# A three-helix minibinder against the enamine deaminase RidA

The target was the enamine deaminase RidA from Micrococcales: MEITHLNPPSLHRSPAFSQGVLVTGAHDTLYVGGQNGVDADGVVVDGGLGPQTRRAMQNLLAVLAEAGADQTNVVSLTITLVAGADATEGYQASAEVWGRHATTVQVIQVAGFANPAFVVEVSAIAAIPVSA

The starting design was a 70-residue minibinder: SAEEYGDFPAFAATMLAGTGLTEKADIEAYIDKEVRKLLPTYLDEDDEEYSEDYDELFDAVLDEFNYLMQ

The two are predicted to dock like this:
């Protein structure tokens, strides 16, 4: 498996993320569904954006770990925040758990989630090497 | 230090775009506030490392915001 970052010179450049990520060769693909800031019982964690973001990222890492993967296997990361969210608090909470978001990244603002207590949702696509 | 930027500008610019702010002074005040919340509070604002990181972050957020709102 090989991962290539694609940043065409004809496009806007950002040091924060790649415009595209190409995966070549044999691999498994893991689609991680939307993760919210909930505990093992599905209860929203106290403390708002920071705690919810930390827990959502921890839940994302737990799904990756079930497949023997970690954040270095992620080729697409989506971070969805509720309107009015504190941008610095959200970034710091995600960075504390995930580290650097060194992949294709989307940060999206929404009017709200199906559960109005949710203030963040994160999802990912991962590429996992197949053992030779 | 500059390596610590990550995708913070995407967070800040995305949320700024959602505020509906249109005045240059209000936009710059928002970016100033968010960047100062990010940077280490133990550094003096006159410290060269702080000043360089502040300027790079401020410009990165503003550039991303201008791209989003063009």
């Amino acid at each position: 498996m090989e991962i290539t970052h694609l940043n065409p010179p004809s496009l806007h450049r950002s040091p924060a993320f790649s415009q595209g990520v190409l995966v070549t060769g044999a691999h498994d693909t893991l689609y991680v569904g939307g993760q919210n800031g909930v505990d093992a019982d599905g209860v929203v964690v106290d403390g708002g954006l920071g705690p919810q973001t930390r827990r959502a990222m921890q839940n994302l890492l737990a799904v990756l770990a079930e497949a023997g993967a970690d954040q270095t296997n992620v080729v697409s990361l989506t971070i969805t925040l509720v309107a009015g969210a504190d941008a610095t608090e959200g970034y710091q909470a995600s960075a504390e758990v995930w580290g650097r978001h060194a992949t294709t990244v989307q940060v999206i603002q929404v009017a709200g989630f199906a559960n109005p207590a949710f203030v963040v949702e994160v999802s990912a696509i991962a590429a996992i090497p197949v053992s030779a | 230090s500059a390596e610590e930027y990550g995708d913070f500008p995407a967070f800040a610019a995305t949320m700024l775009a959602g505020t509906g702010l249109t005045e240059k002074a209000d936009i710059e005040a928002y970016i100033d506030k968010e960047v100062r919340k990010l940077l280490p509070t133990y550094l003096d604002e006159d410290d060269e490392e702080y000043s360089e990181d502040y300027d790079e972050l401020f410009d990165a957020v503003l550039d991303e915001f201008n791209y989003l709102m063009q």

All structures and binding outcomes here were computed, so experiments might show something different.

In the starting model, the binder's first helix lay across the target's strands and the helix carrying target Thr88 and Tyr91. Binder Glu34, Lys37 and Leu38, on the second helix, gathered around target Thr88, while the third helix reached a target loop at His12. Each candidate was made from the best design so far, called the working design, and compared with it.

## 1. F8S, T14W and K37Q

Binder Phe8 rested against target Thr88 and Tyr91, binder Thr14 lay along the target strand from Val107 to Gln109, and binder Lys37 formed a salt bridge with target Asp86. The predicted call on these mutations was far worse binding. The candidate could not be placed reliably on the target, leaving the cause unclear.

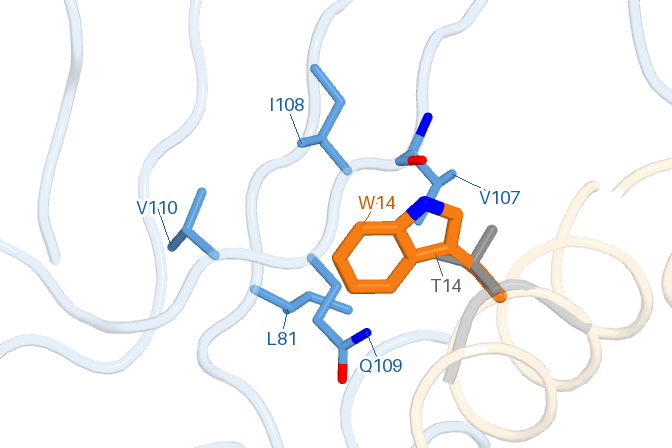
T14W is laid onto the earlier pose, with the old side chain gray, the new one orange, and target Leu81 and Val107 to Val110 blue. Each close-up shows one of several predicted models, with close polar atoms joined by dashes; the discussion ignores those that don't recur across predictions.

## 2. D7A, T14S and K37R

Binder Asp7, on the first helix, only grazed target Ala16, Tyr91 and Val105, while binder Thr14 and Lys37 held the strand contact and salt bridge. Put simply, the mutations were predicted to make the binder stick far less tightly. No dependable pose emerged to explain why, although T14S and K37R were chemically conservative.

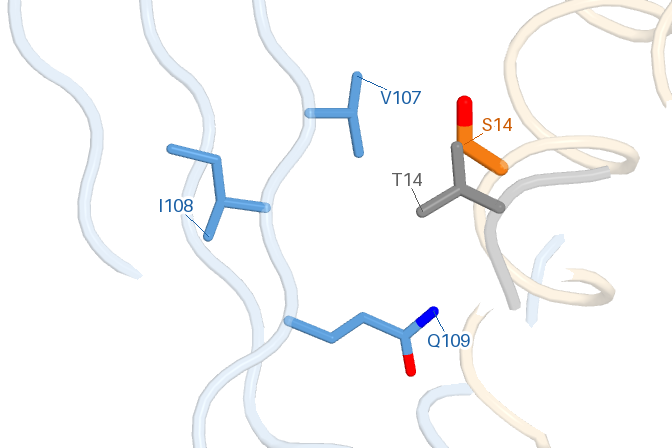
T14S is shown beside target Val107, Ile108 and Gln109.

## 3. T14F

Binder Thr14, which touched target Val107, Ile108 and Gln109, was changed alone. Computed affinity was far lower than the working design's. Phenylalanine kept those neighbours and added a backbone hydrogen bond to target Gln109, but binder Ala10 lost target Val107, and binder Phe11 traded target Ile79 and Gly90 for Ala87. The bulky ring probably disturbed how the helix sat.

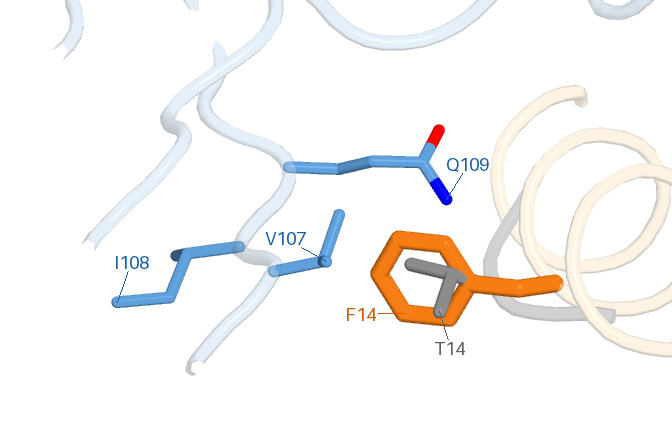
T14F is shown with target Val107, Ile108 and Gln109.

## 4. P9S, M15A and S51D

Binder Pro9 and Ser51 had no lasting target contacts, whereas binder Met15, on the first helix, reached target Leu81, Ala83 to Ala85, Ala87 and Gln109. This candidate was predicted to underperform the working design by a wide margin. Shortening methionine may have cost packing, but the pose was uncertain and no mutation could be singled out.

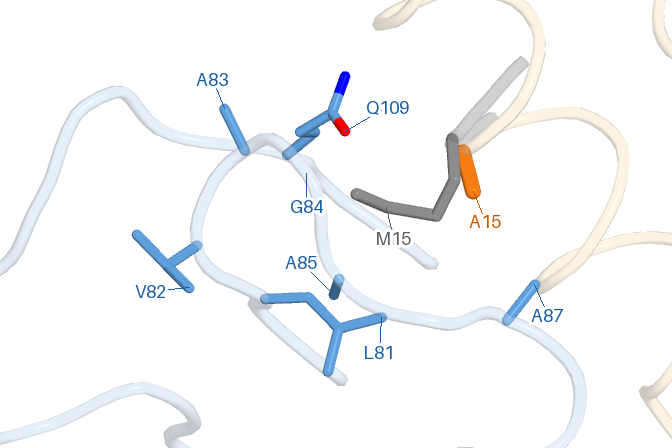
M15A is shown among target Leu81 to Ala85, Ala87 and Gln109.

## 5. E4D, D7S and F11N

Binder Glu4, in the opening loop, and Asp7 only brushed the target. Binder Phe11 sat between target strands and helix, against Ile79, Leu81, Gly90, Tyr91 and Val107. As a variant of the working design, this was modelled as a much weaker binder. It had no trustworthy pose, though polar asparagine plausibly suited that hydrophobic pocket poorly.

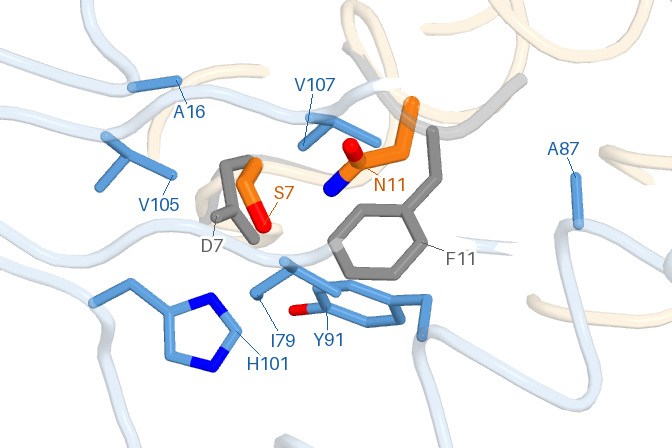
F11N and D7S are laid onto the earlier pose near target Ala16, Ile79, Tyr91, Val105 and Val107.

## 6. Y30W, K37L and Y67M

Binder Tyr30, on the second helix, skimmed target Ala87, binder Lys37 paired with target Asp86, and binder Tyr67 leaned on target His12. The computed verdict was far worse binding. Leucine could not have kept the salt bridge, but without a reliable pose its share of the loss was unknown.

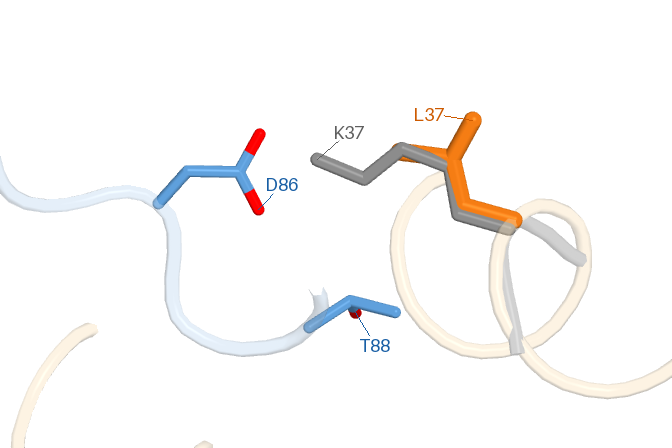
K37L is laid onto the earlier pose beside target Asp86 and Thr88.

## 7. F11M

Binder Phe11 occupied the pocket lined by target Ile79, Leu81 and Tyr91. In short, F11M was expected to loosen binding greatly. Methionine kept most of the contacts but missed target Leu81, while binder Ala10 lost target Val107 and binder Thr14 lost target Ile108. A flexible chain apparently replaced a broad ring poorly. The starting design remained the working design.

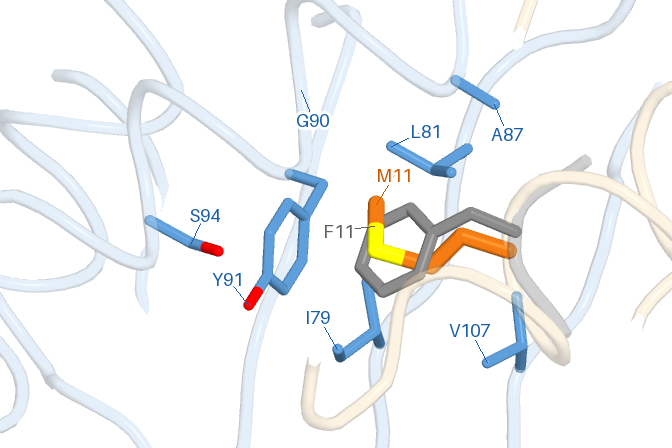
F11M is shown among target Ile79, Leu81, Gly90, Tyr91 and Val107.

## 8. D7Y, F11W and M15A

Binder Asp7 hardly met the target, binder Phe11 sat in the pocket, and binder Met15 reached the loop around target Gly84. Predicted affinity was higher than the working design's, and all three mutations were carried forward.

Binder Tyr7 nestled against target Leu77, Ile79, Tyr91, Trp98 and Val105 and hydrogen-bonded to target Ser94. Binder Trp11 gave up target Val107 but added Thr53, Ala87 and Ser94, while binder Ala15 kept only target Ala87. The larger rings probably filled the groove between target helix and strands more completely, although no mutation could be credited alone.

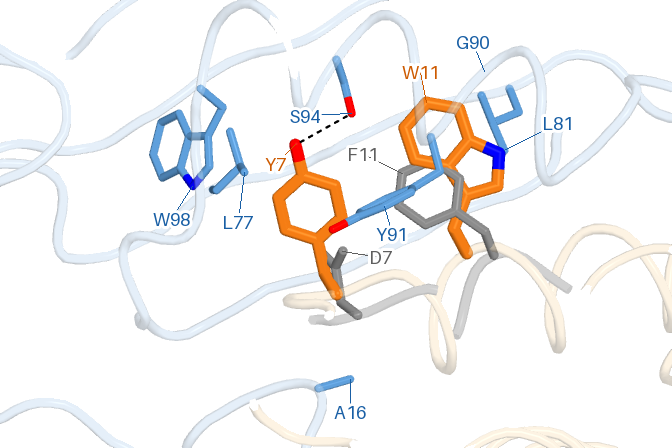
F11W and D7Y are shown with target Leu77, Leu81, Tyr91, Ser94 and Trp98.

## 9. A15V

Binder Ala15 touched only target Ala87. The binder with A15V was predicted to outbind the working design, and replaced it. Valine had the same partner, but neighbouring binder Thr14 gained packing and a backbone hydrogen bond with target Gln109. A little more hydrophobic bulk may have settled this part of the helix against the strand.

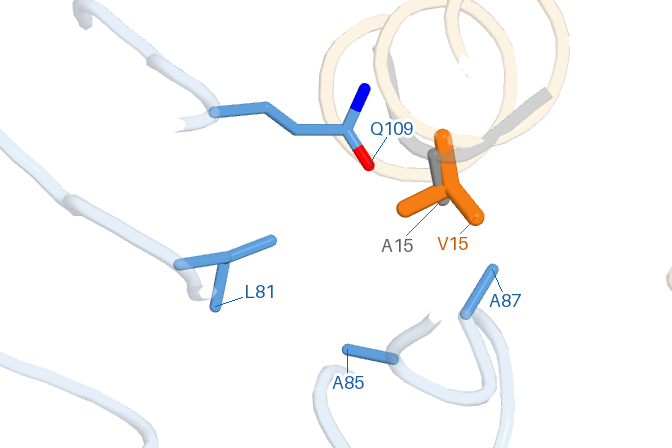
A15V is shown near target Leu81, Ala85, Ala87 and Gln109.

## 10. A12Y, Y42I and Y67N

Binder Ala12 grazed target Ala87, binder Tyr42 brushed target Tyr91 and Ala95, and binder Tyr67 rested on target His12. This variant was computed to be a much weaker binder and was dropped.

Binder Tyr12 gained packing and a hydrogen bond at target Thr88, binder Ile42 made no lasting contact, and binder Asn67 still met target His12. However, binder Phe8 lost target Thr88 and binder Leu38 lost target Gln92. Crowding or the missing ring at position 67 may have outweighed the gains.

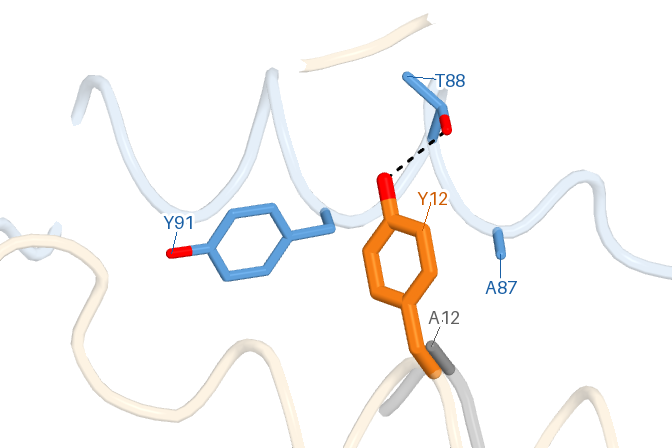
A12Y is shown beside target Ala87, Thr88 and Tyr91.

## 11. W11A

Binder Trp11 lay against target Ile79, Leu81, Ala87, Gly90, Tyr91 and Ser94. The predicted call on W11A was worse binding, so tryptophan stayed. Alanine touched only target Val107, and binder Tyr7 lost its packing against target Ser94 and Trp98. The indole probably both filled the pocket and helped position the tyrosine.

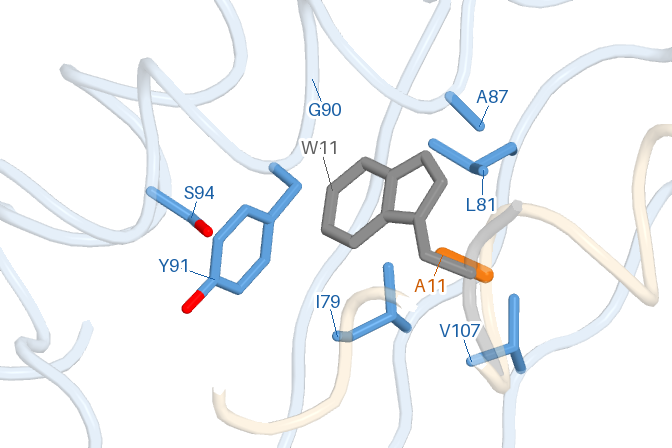
W11A is shown among target Ile79, Leu81, Tyr91, Ser94 and Val107.

## 12. L38V

Binder Leu38 covered Thr88, Tyr91 and Gln92 on the target helix. Put simply, L38V was predicted to make the binder stick less tightly, and it was not kept. Valine reached only target Tyr91, and both the salt bridge to target Asp86 and binder Thr41's hydrogen bond to target Gln92 disappeared. Leucine's extra reach likely steadied these neighbouring polar contacts.

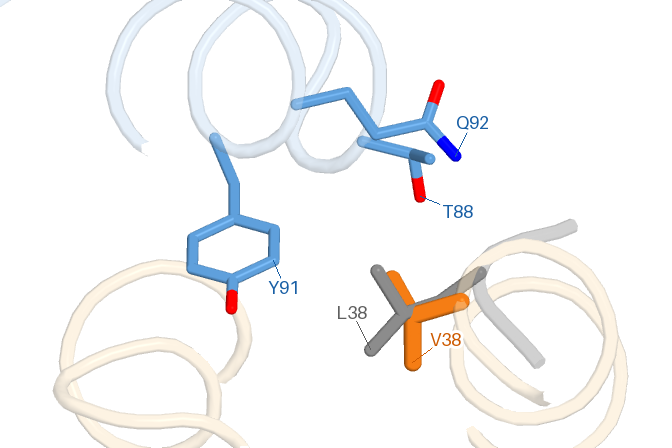
L38V is shown with target Thr88, Tyr91 and Gln92.

## 13. Y67T

Binder Tyr67, on the third helix, lay against target His12. Modelled affinity with Y67T was far lower, so tyrosine was retained. Threonine scarcely reached the histidine, and binder Ala60 lost target Pro15. The long aromatic side chain seemed to help hold this helix against the target loop.

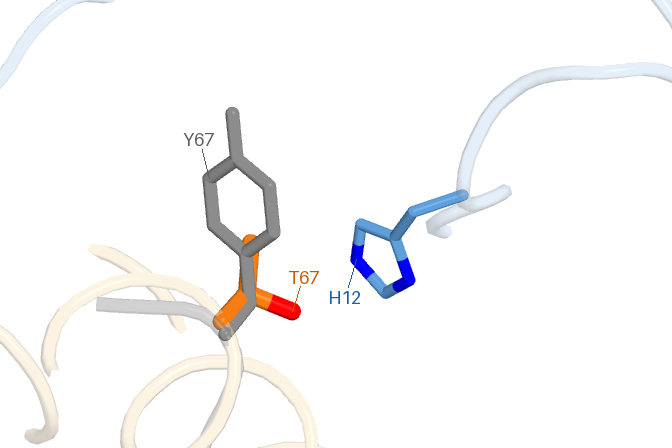
Y67T is shown beside target His12.

## 14. Y7M, L38Q and Y67F

Binder Tyr7 filled the groove and bonded to target Ser94, binder Leu38 covered the target helix, and binder Tyr67 met target His12. The candidate was expected to fall far short of the working design and was set aside.

Binder Met7 lost target Tyr91 and Ser94, binder Gln38 hydrogen-bonded to target Thr88 but lost target Gln92, and binder Phe67 kept the histidine contact. Poorer packing was a plausible cause, though the missing hydroxyl at position 67 could also have mattered.

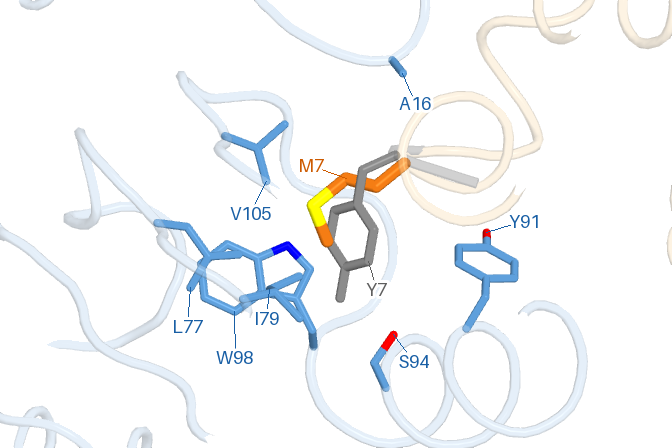
Y7M is shown among target Leu77, Ile79, Tyr91, Ser94, Trp98 and Val105.

## 15. L38H

Binder Leu38 spanned target Thr88, Tyr91 and Gln92. As a variant of the working design, L38H was predicted to be a far weaker binder, so leucine remained. Histidine kept only target Tyr91, and binder Ala2, Phe8 and Ala10 lost target Pro15, Thr88 and Phe17, respectively. A flat, polar ring probably fitted poorly enough to shift the wider interface.

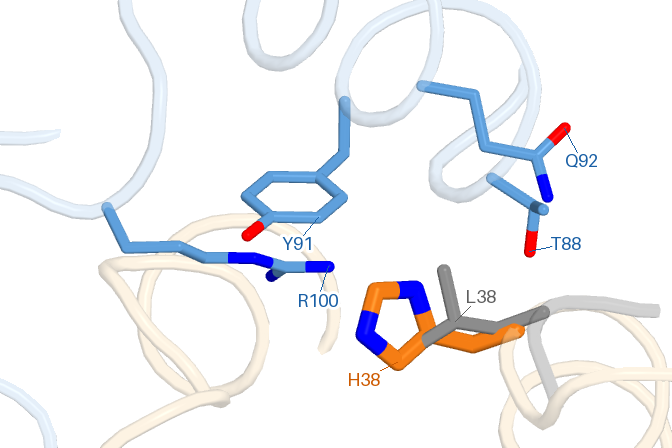
L38H is shown with target Thr88, Tyr91, Gln92 and Arg100.

## 16. E3K, W11F and E64A

Binder Glu3 touched target Pro15, and binder Trp11 filled the pocket. Binder Glu64, on the third helix, hydrogen-bonded to target His12 and lay against target Phe17. The computed verdict was far worse binding, and the mutations were discarded.

Binder Lys3 only grazed the proline, binder Phe11 exchanged target Ser94 for Val107, and binder Ala64 lost steady contact. Binder Ala2, Ala10 and Ala60 also came away from the target loop, suggesting that a looser hold there contributed, perhaps alongside the smaller ring.

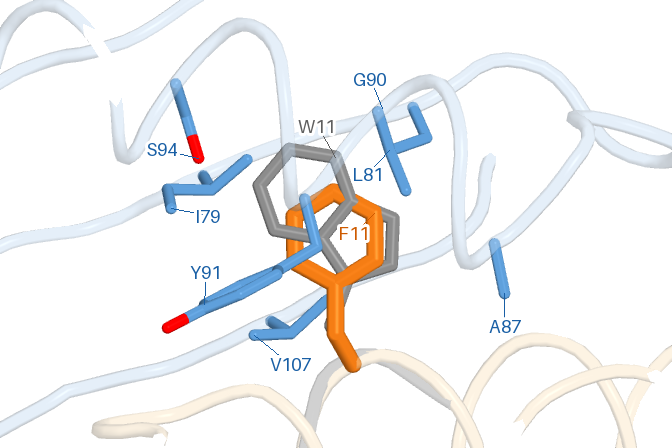
W11F is shown among target Ile79, Leu81, Tyr91, Ser94 and Val107.

## The final design and what the target wants

Candidate 9, carrying D7Y, F11W and M15V relative to the start, was the best overall, with a confidently modelled interface and far better predicted binding than the starting design.

Its sequence was: SAEEYGYFPAWAATVLAGTGLTEKADIEAYIDKEVRKLLPTYLDEDDEEYSEDYDELFDAVLDEFNYLMQ

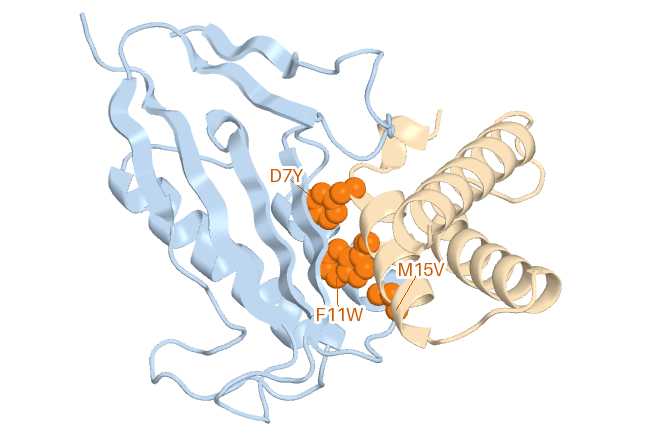
The final complex is shown with the target pale blue, the binder pale orange, and the side chains from D7Y, F11W and M15V as orange spheres.

The predictions favored large aromatic residues in the groove between the target's helix and strands: binder Tyr7 near target Ser94 and Trp98, and binder Trp11 near target Ile79 and Leu81. These arrived together, so their separate gains were unresolved. Further along the first helix, compact side chains were preferred, with binder Thr14 on the strand and binder Val15 against target Ala87.

Outside the groove, the predictions favored binder Leu38 across the target helix and binder Tyr67 against target His12. Binder Phe8, Lys37 and Glu64 also looked worth keeping, though none was changed alone.

The clearest things to avoid were a bulky ring at binder position 14, a non-aromatic residue at 11, a shorter or polar residue at 38, and a short side chain at 67. New contacts at a mutated position did not ensure better predicted binding when existing ones were lost elsewhere.